Mutating a nanobody against a winged helix-turn-helix protein

The target, a winged helix-turn-helix protein or one domain of it: MSTLNNENLLKPKSQQERVIAVCSDGKYRTLDDIQREIKKRFNQFDTTPAISAKLRETGRLFKYGYVKDKYHKINEKTKKACYYYTLKRVSNERS

The starting binder, a nanobody (VHH): QVQLVESGGGLVQAGGSLRLSCAASGNLRSIHNVGWYRQTPGSQRELVATIEAKNGRFAGNTNYVDSVKGRFTISGDNAKNTVYLQMSSLKPEDTAVYYCNLEEEGPDGYYDYDYWGQGTQVTVSS

Structure prediction before any mutation:
């Protein structure tokens, strides 16, 4: 039975695991921030479209025990939204 | 644009059942996920269940938080563009305002909109 553990988060074996490792610490990040953190921690380049796709894979995230949470800010001059993402534990008892 | 309307809430005794409906209209082609959430006063909105969507259809994969597994079922009726939450074995702890959420995603996060309904109150008496 597959479970995500601390060794997998330190040495992720897939794009999905890299995204989870970066996004599961309670901080909200843009896709660009997630990409930079993946490169920093794992010396891997994941494109922002690929990261976004992994965050949309709701069923796979649930199997790892995570659910996506997000918010956005509107740039007042351009009227464009900028989105921030995190992954929360599905069965988290609190914090 | 996407519009949605929730219905089906009400007052029910513990052990009872309710079926919530989320009727969607507009262009659903870019909707990739539908969720039911609930919220009590003073708390953040929490996820209850999800169903995946693709190409305007509510496609197969469903997920539930542990507190509702075995009691709640999320499903879709693509002919009516409607997602349901069948709630059974209701408990006072299920009392909340229930919201339907549709997620619309664009490339590289240029837009990643949530569409929310107005909410429908579910009250479970002991």
């Amino acid at each position: 039975m597959s479970t995500l553990n601390n060794e997998n988060l330190l040495k992720p074996k897939s794009q999905q695991e890299r995204v989870i490792a970066v996004c599961s610490d309670g901080k909200y990040r843009t896709l660009d921030d997630i990409q930079r953190e993946i490169k920093k921690r794992f010396n891997q380049f994941d494109t922002t479209p690929a990261i976004s796709a992994k965050l949309r894979e709701t069923g796979r995230l649930f199997k790892y025990g995570y659910v996506k949470d997000k918010y956005h800010k509107i740039n007042e001059k351009t009227k464009k939204a900028c989105y921030y993402y995190t992954l929360k534990r599905v069965s988290n008892e609190r914090s | 644009q996407v519009q949605l309307v929730e219905s089906g809430g009400g007052l029910v005794q513990a052990g009872g059942s309710l079926r919530l409906s989320c009727a969607a209209s507009g262009n659903l082609r870019s909707i990739h996920n539908v969720g039911w959430y609930r919220q009590t006063p003073g708390s953040q909105r929490e996820l209850v269940a999800t169903i995946e969507a693709k190409n305007g259809r509510f496609a197969g994969n469903t997920n539930y938080v542990d507190s509702v597994k075995g009691r709640f079922t999320i499903s879709g009726d693509n002919a009516k563009n409607t997602v349901y939450l069948q709630m059974s074995s209701l408990k006072p702890e299920d009392t909340a305002v229930y919201y339907c959420n549709l997620e619309e995603e664009g490339p590289d996060g240029y837009y990643d909109y949530d569409y929310w309904g107005q909410g429908t109150q579910v009250t479970v008496s002991s």

The site spans target helices bearing R56, T58 and F62, and strands bearing V67, K68, K70, Y83 and Y85. At the start, the binder's acidic CDR3 loop meets the three basic residues, CDR1 also touches R56, and CDR2 and the framework cover T58, F62 and V67. Each chain is numbered sequentially, without an antibody scheme. All structures and binding effects here are computed rather than measured. Each mutant is made from, and compared with, the best design so far, called the incumbent.

Can you tell me if H32Y+E105D compromises binding? It doesn't; predicted binding strengthens, and this mutant becomes the incumbent. In CDR1, Y32 still rests against target R56 and adds a hydrogen bond to target K68, plausibly through its far-reaching hydroxyl. In CDR3, the shorter D105 gives up packing against R56 but keeps the salt bridge. Either mutation could account for the gain.

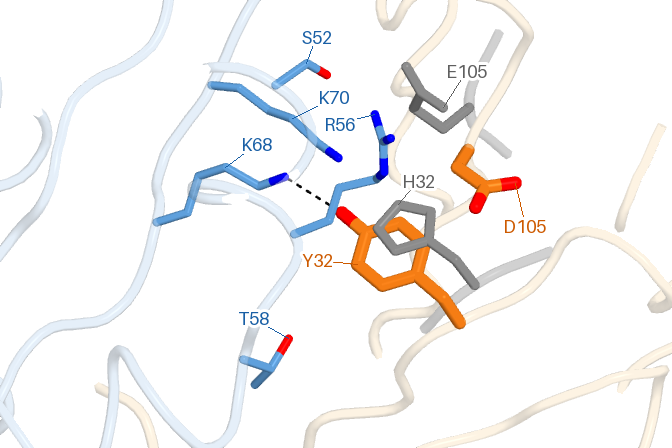
H32Y+E105D near target R56 and K68, with old side chains gray, new ones orange and target residues blue. These views use one predicted model apiece and draw its polar contacts as dashes; the text counts only contacts that most of the models share.

Does Y32Q+E103Q+D105Q impair binding to the target? Yes, predicted binding is severely impaired, and no reliable bound arrangement emerges. Neutral glutamines cannot reproduce the salt bridges from E103 to target K68 and K70, or from D105 to target R56. Losing those along with the Y32 ring is a likely cause.

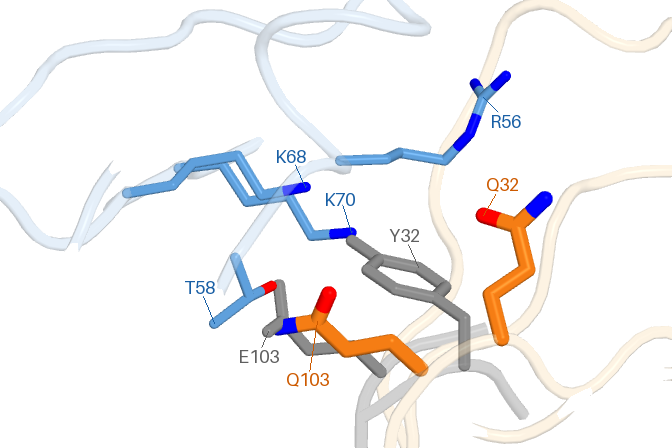
E103Q and Y32Q beside target R56, K68 and K70.

What is your verdict on N33T+D112I: a help, a hindrance, or neither? A major predicted hindrance, leaving the binder's placement uncertain. In the incumbent, N33 of CDR1 touches target T58, while D112 of CDR3 pairs with target K68 and K70. Isoleucine offers those lysines no countercharge, which may be the larger problem.

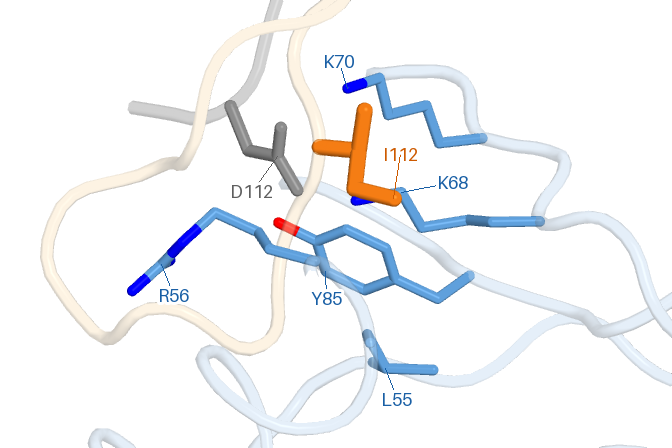
D112I laid onto the incumbent's pose, near target K68, K70 and Y85.

What would you expect E103R+D108N+Y113F to do to binding, if anything? The prediction is that it weakens greatly, with no dependable docking. Among these CDR3 residues, D108 has no steady contact to lose, and F113 retains the kind of ring that lay against target Y83. Suspicion falls on R103, which puts positive charge where glutamate paired with two target lysines.

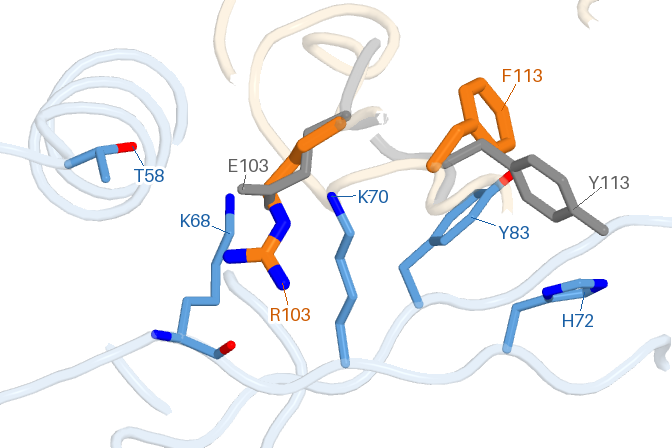
E103R and Y113F laid onto the incumbent's pose, near target K68, K70 and Y83.

Can you tell me if T50F+P107Y+Y113P compromises binding? It doesn't; modelled binding improves, and all three mutations carry forward. In CDR2, T50 only grazed target T58, whereas the larger F50 covers T58, G59 and F62, a plausible source of the gain. Binder position 107 has no steady contact before or after. P113 largely lets go of target Y83, which binder D112 now touches, and binder Y110 gains a hydrogen bond to target D32.

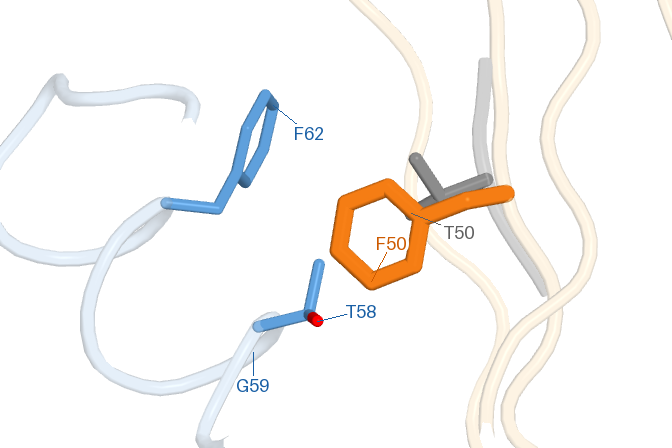
T50F beside target T58, G59 and F62.

Does F50E+Y110F+Y111S impair binding? No; predicted binding is about the same, and the incumbent stays. E50 only brushes the patch that F50 covered. In CDR3, F110 lacks the hydroxyl and loses hydrogen bonds to target D32 and T48, while position 111 remains peripheral. Binder N33 gains a hydrogen bond to target T58, but the contacts do not fully explain why the losses cost so little.

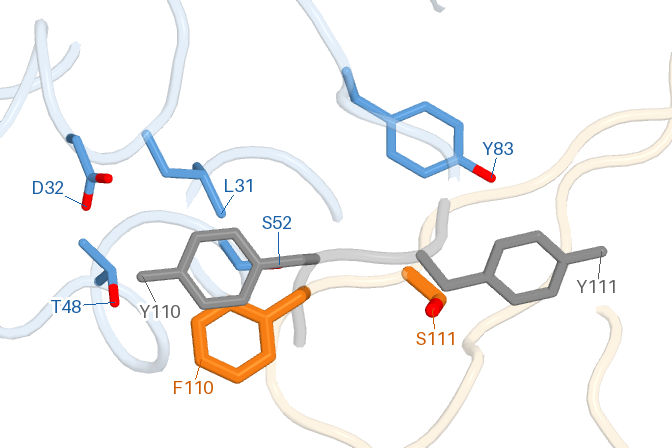
Y110F and Y111S near target L31, D32, T48 and Y83.

Is Y32A+E103L a help, a hindrance, or neither? A large hindrance, as computed. The small A32 loses tyrosine's contacts with target R56 and K68. L103 leans on R56 but cannot form salt bridges to the target lysines, and binder D105 loses its bridge to R56 as well.

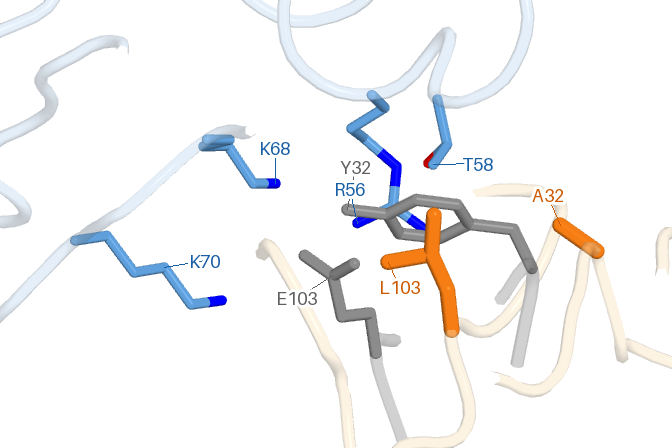
E103L and Y32A beside target R56, K68 and K70.

What would you expect Y32H+F50T+P113D to do to binding strength? It is predicted to fall sharply. Two mutations restore starting residues: H32 drops the hydrogen bond to target K68, and T50 keeps target T58 but loses G59 and F62. D113, like the proline, only skims target K70 and Y83, so the added acid brings no salt bridge in return.

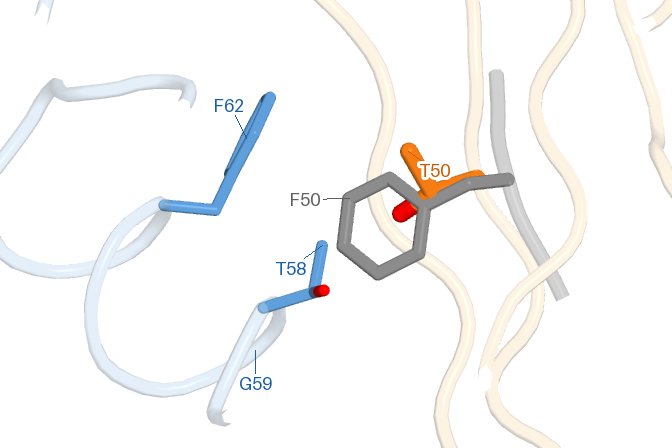
F50T next to target T58, G59 and F62.

Can you tell me if Y32Q+Y110L compromises binding? Yes, predicted binding is compromised. Q32 stays against target R56 and bonds to its backbone, but loses target K68. L110 gives up tyrosine's contacts with target L31, D32 and T48, hardly reaching A81 and Y83 instead. The salt bridge from binder D105 to R56 also disappears.

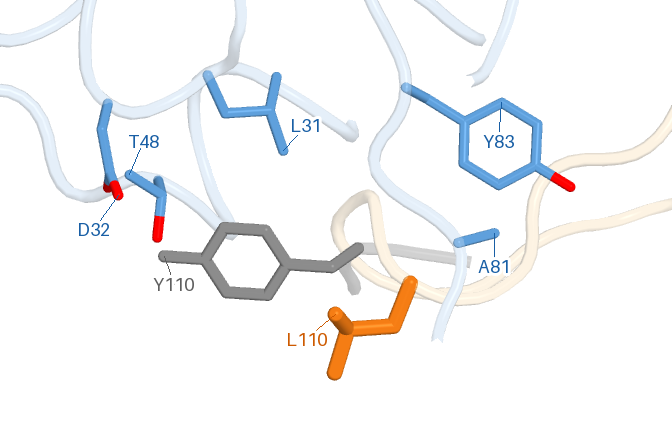
Y110L among target L31, D32, T48, A81 and Y83.

Does N33G+Y110R+Y111K impair binding? Yes, modelled binding is badly impaired, and the binder shifts. G33 loses target T58, R110 leaves target L31, D32 and T48, and K111 finds no steady partner. Two added positive charges may be unwelcome near this basic site, and glycine may loosen CDR1.

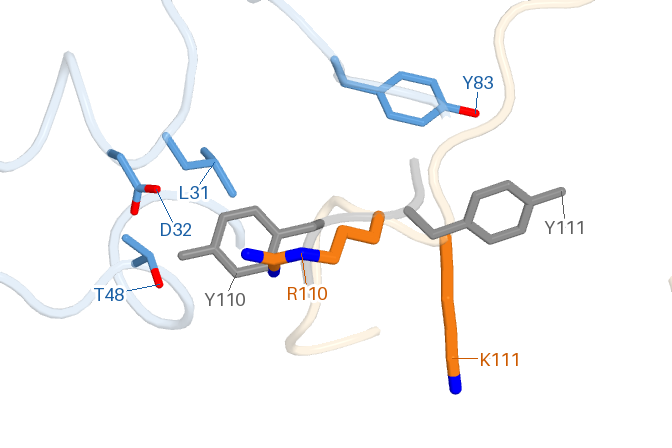
Y110R and Y111K near target L31, D32, T48 and Y83.

What is your verdict on D105Q+Y110H+D112T: help, hindrance, or neither? A predicted hindrance. Q105 scarcely reaches target R56, and T112 hydrogen-bonds to target K70 but forfeits both lysine salt bridges. H110 keeps the packing against target L31 and T48 without tyrosine's hydrogen bonds. Neutral polar groups seem incomplete substitutes for the acids.

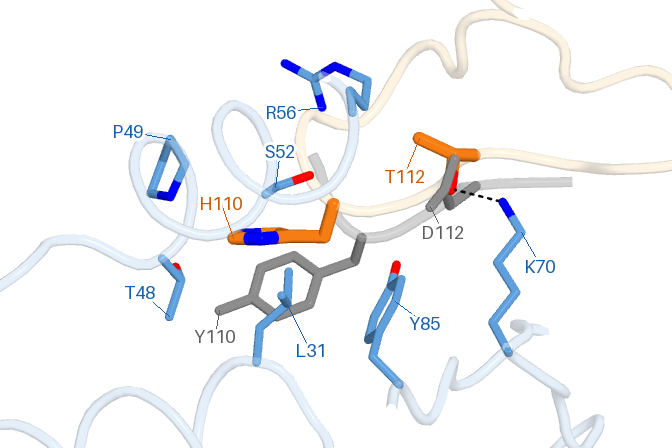
D112T and Y110H near target L31, T48, R56 and K70.

What, if anything, should Y32K+E103D+P113K do to binding? It is expected to weaken it greatly. K32 sets a positive charge close to target R56, where the ring used to lie, and probably repels it. The shorter D103 bridges to target K68 but no longer K70, while K113 makes only glancing contact with K70.

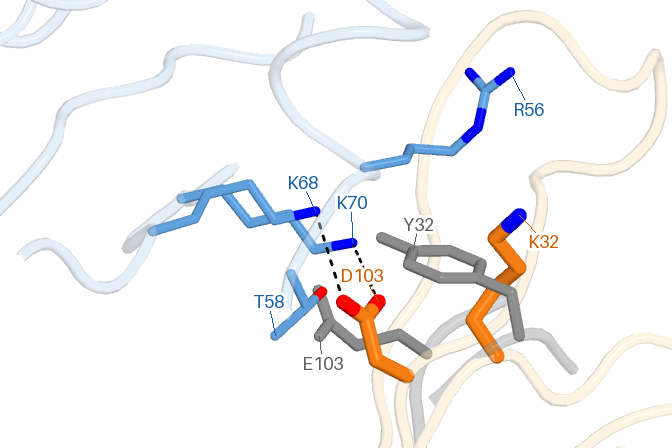
E103D and Y32K beside target R56, K68 and K70.

Can you tell me if Y32H+F50Y+E103D compromises binding? Yes, severely in the prediction, conservative though the mutations look. H32 loses the bond to target K68, Y50 loses target G59, and the binder shifts. D103 keeps both lysine salt bridges, so retaining those pairs evidently does not ensure a good fit.

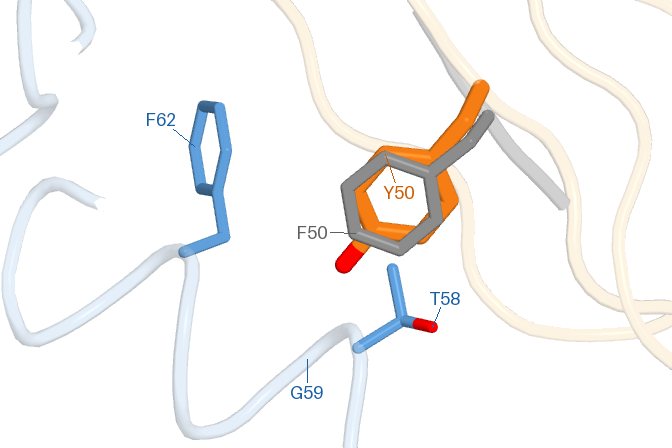
F50Y beside target T58, G59 and F62.

Does F50M+E103D+D112Y impair binding? Yes, computed binding is far weaker. M50 holds target T58 and F62 but not G59, and D103 again reaches both lysines. Y112 finds new hydrogen bonds to target S52 and R56 while surrendering the salt bridges to K68 and K70, which may be a poor exchange.

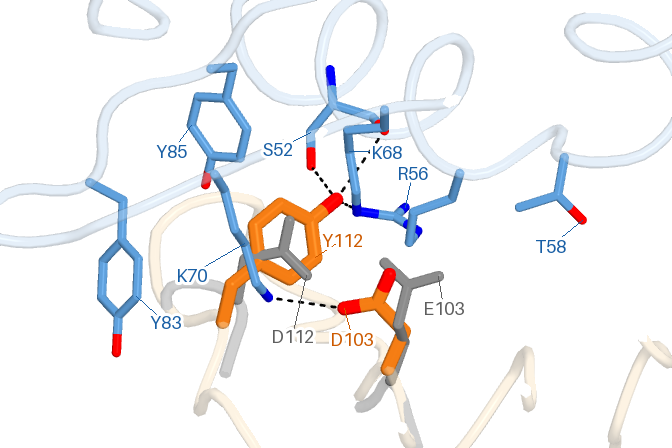
D112Y and E103D near target S52, R56, K68 and K70.

Would you call Y32V+Y110F a help, a hindrance, or neither? A hindrance to predicted binding. V32 only brushes target R56 and cannot bond to K68, while F110 loses target L31, D32 and T48. The binder shifts, and its E103 and D112 each lose a salt bridge. Since an earlier mutant tolerates Y110F, valine is the likelier culprit.

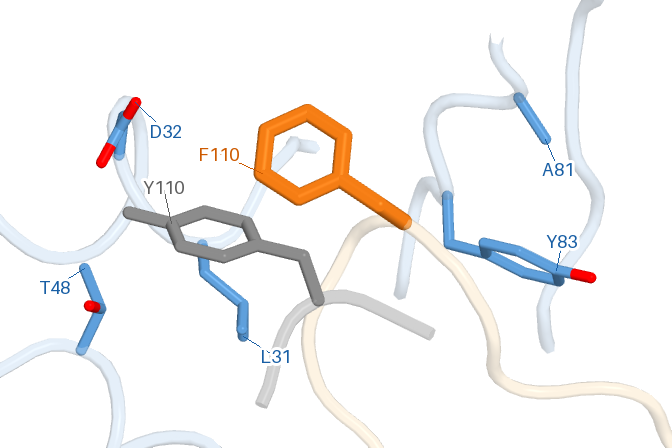
Y110F among target L31, D32, T48, A81 and Y83.

What would you expect N33D+F50H+Y111S to do to binding? It is predicted to strengthen it, and this mutant becomes the incumbent. D33 keeps asparagine's packing against target T58 and adds a hydrogen bond, a natural pairing of carboxylate and hydroxyl. H50 retains only T58 from phenylalanine's patch, and S111 stays peripheral. Extra negative charge near a basic site may help, though no mutation is isolated.

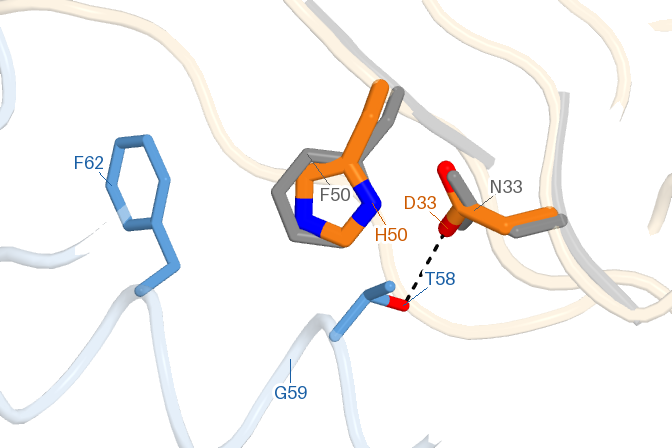
F50H and N33D beside target T58, G59 and F62.

Can you tell me if H50T+D105I+P113Y compromises binding? Yes, modelled binding weakens, so the incumbent stands. T50 loses steady contact with target T58, and I105 lies against target R56 without the salt bridge. Y113 remains as marginal as the proline and apparently offers little compensation.

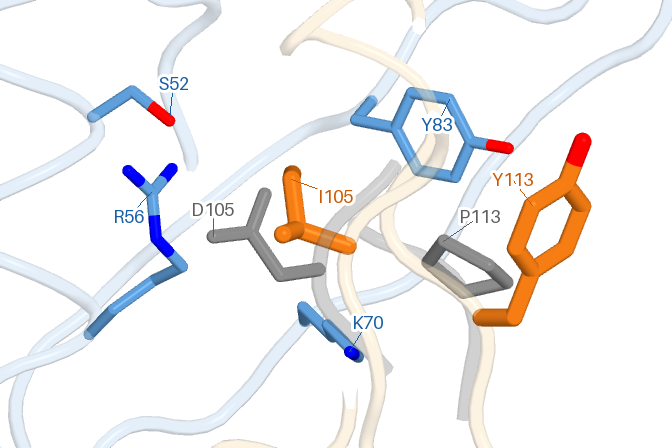
D105I and P113Y near target R56, K70 and Y83.

The best design overall carries H32Y+N33D+T50H+E105D+P107Y+Y111S+Y113P and is predicted to bind far better than the start: QVQLVESGGGLVQAGGSLRLSCAASGNLRSIYDVGWYRQTPGSQRELVAHIEAKNGRFAGNTNYVDSVKGRFTISGDNAKNTVYLQMSSLKPEDTAVYYCNLEEDGYDGYSDPDYWGQGTQVTVSS

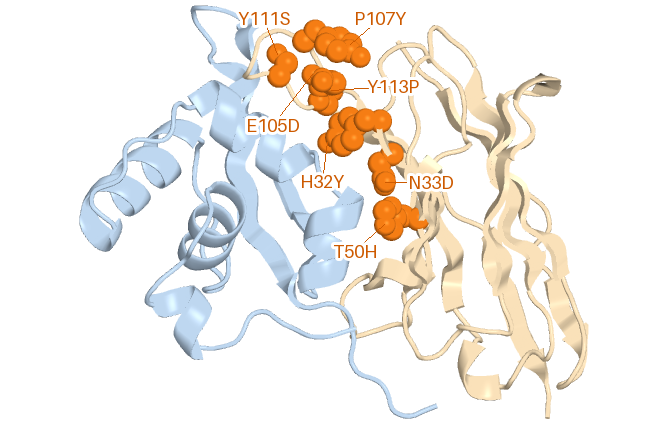
The final complex, with the target pale blue, the binder pale orange and side chains that differ from the start as orange spheres.

The predictions favor a binder that meets this target's basic patch with CDR3 acids: E103 at target K70, D105 at R56, and D112 at K68, K70 and Y85. Length may matter too, since every mutant with D103 fares far worse. In CDR1, they favor Y32, which lies against target R56 and bonds to K68, and D33, which bonds to T58. Binder framework residues complete the interface, with L47 and N63 against target F62, V65 against V90, and Q44 and E46 bonding to K88 and S91.

Binder positions 50 and 110 look less strict. Phenylalanine and histidine at 50 both appear in improved designs, facing target T58, and Y110 changes partners, ending against target A81 and Y83. Because mutations always come in groups, these preferences are inferences. The predictions argue against neutralizing the three CDR3 acids, replacing Y32, or adding lysine or arginine near the target's positive charges.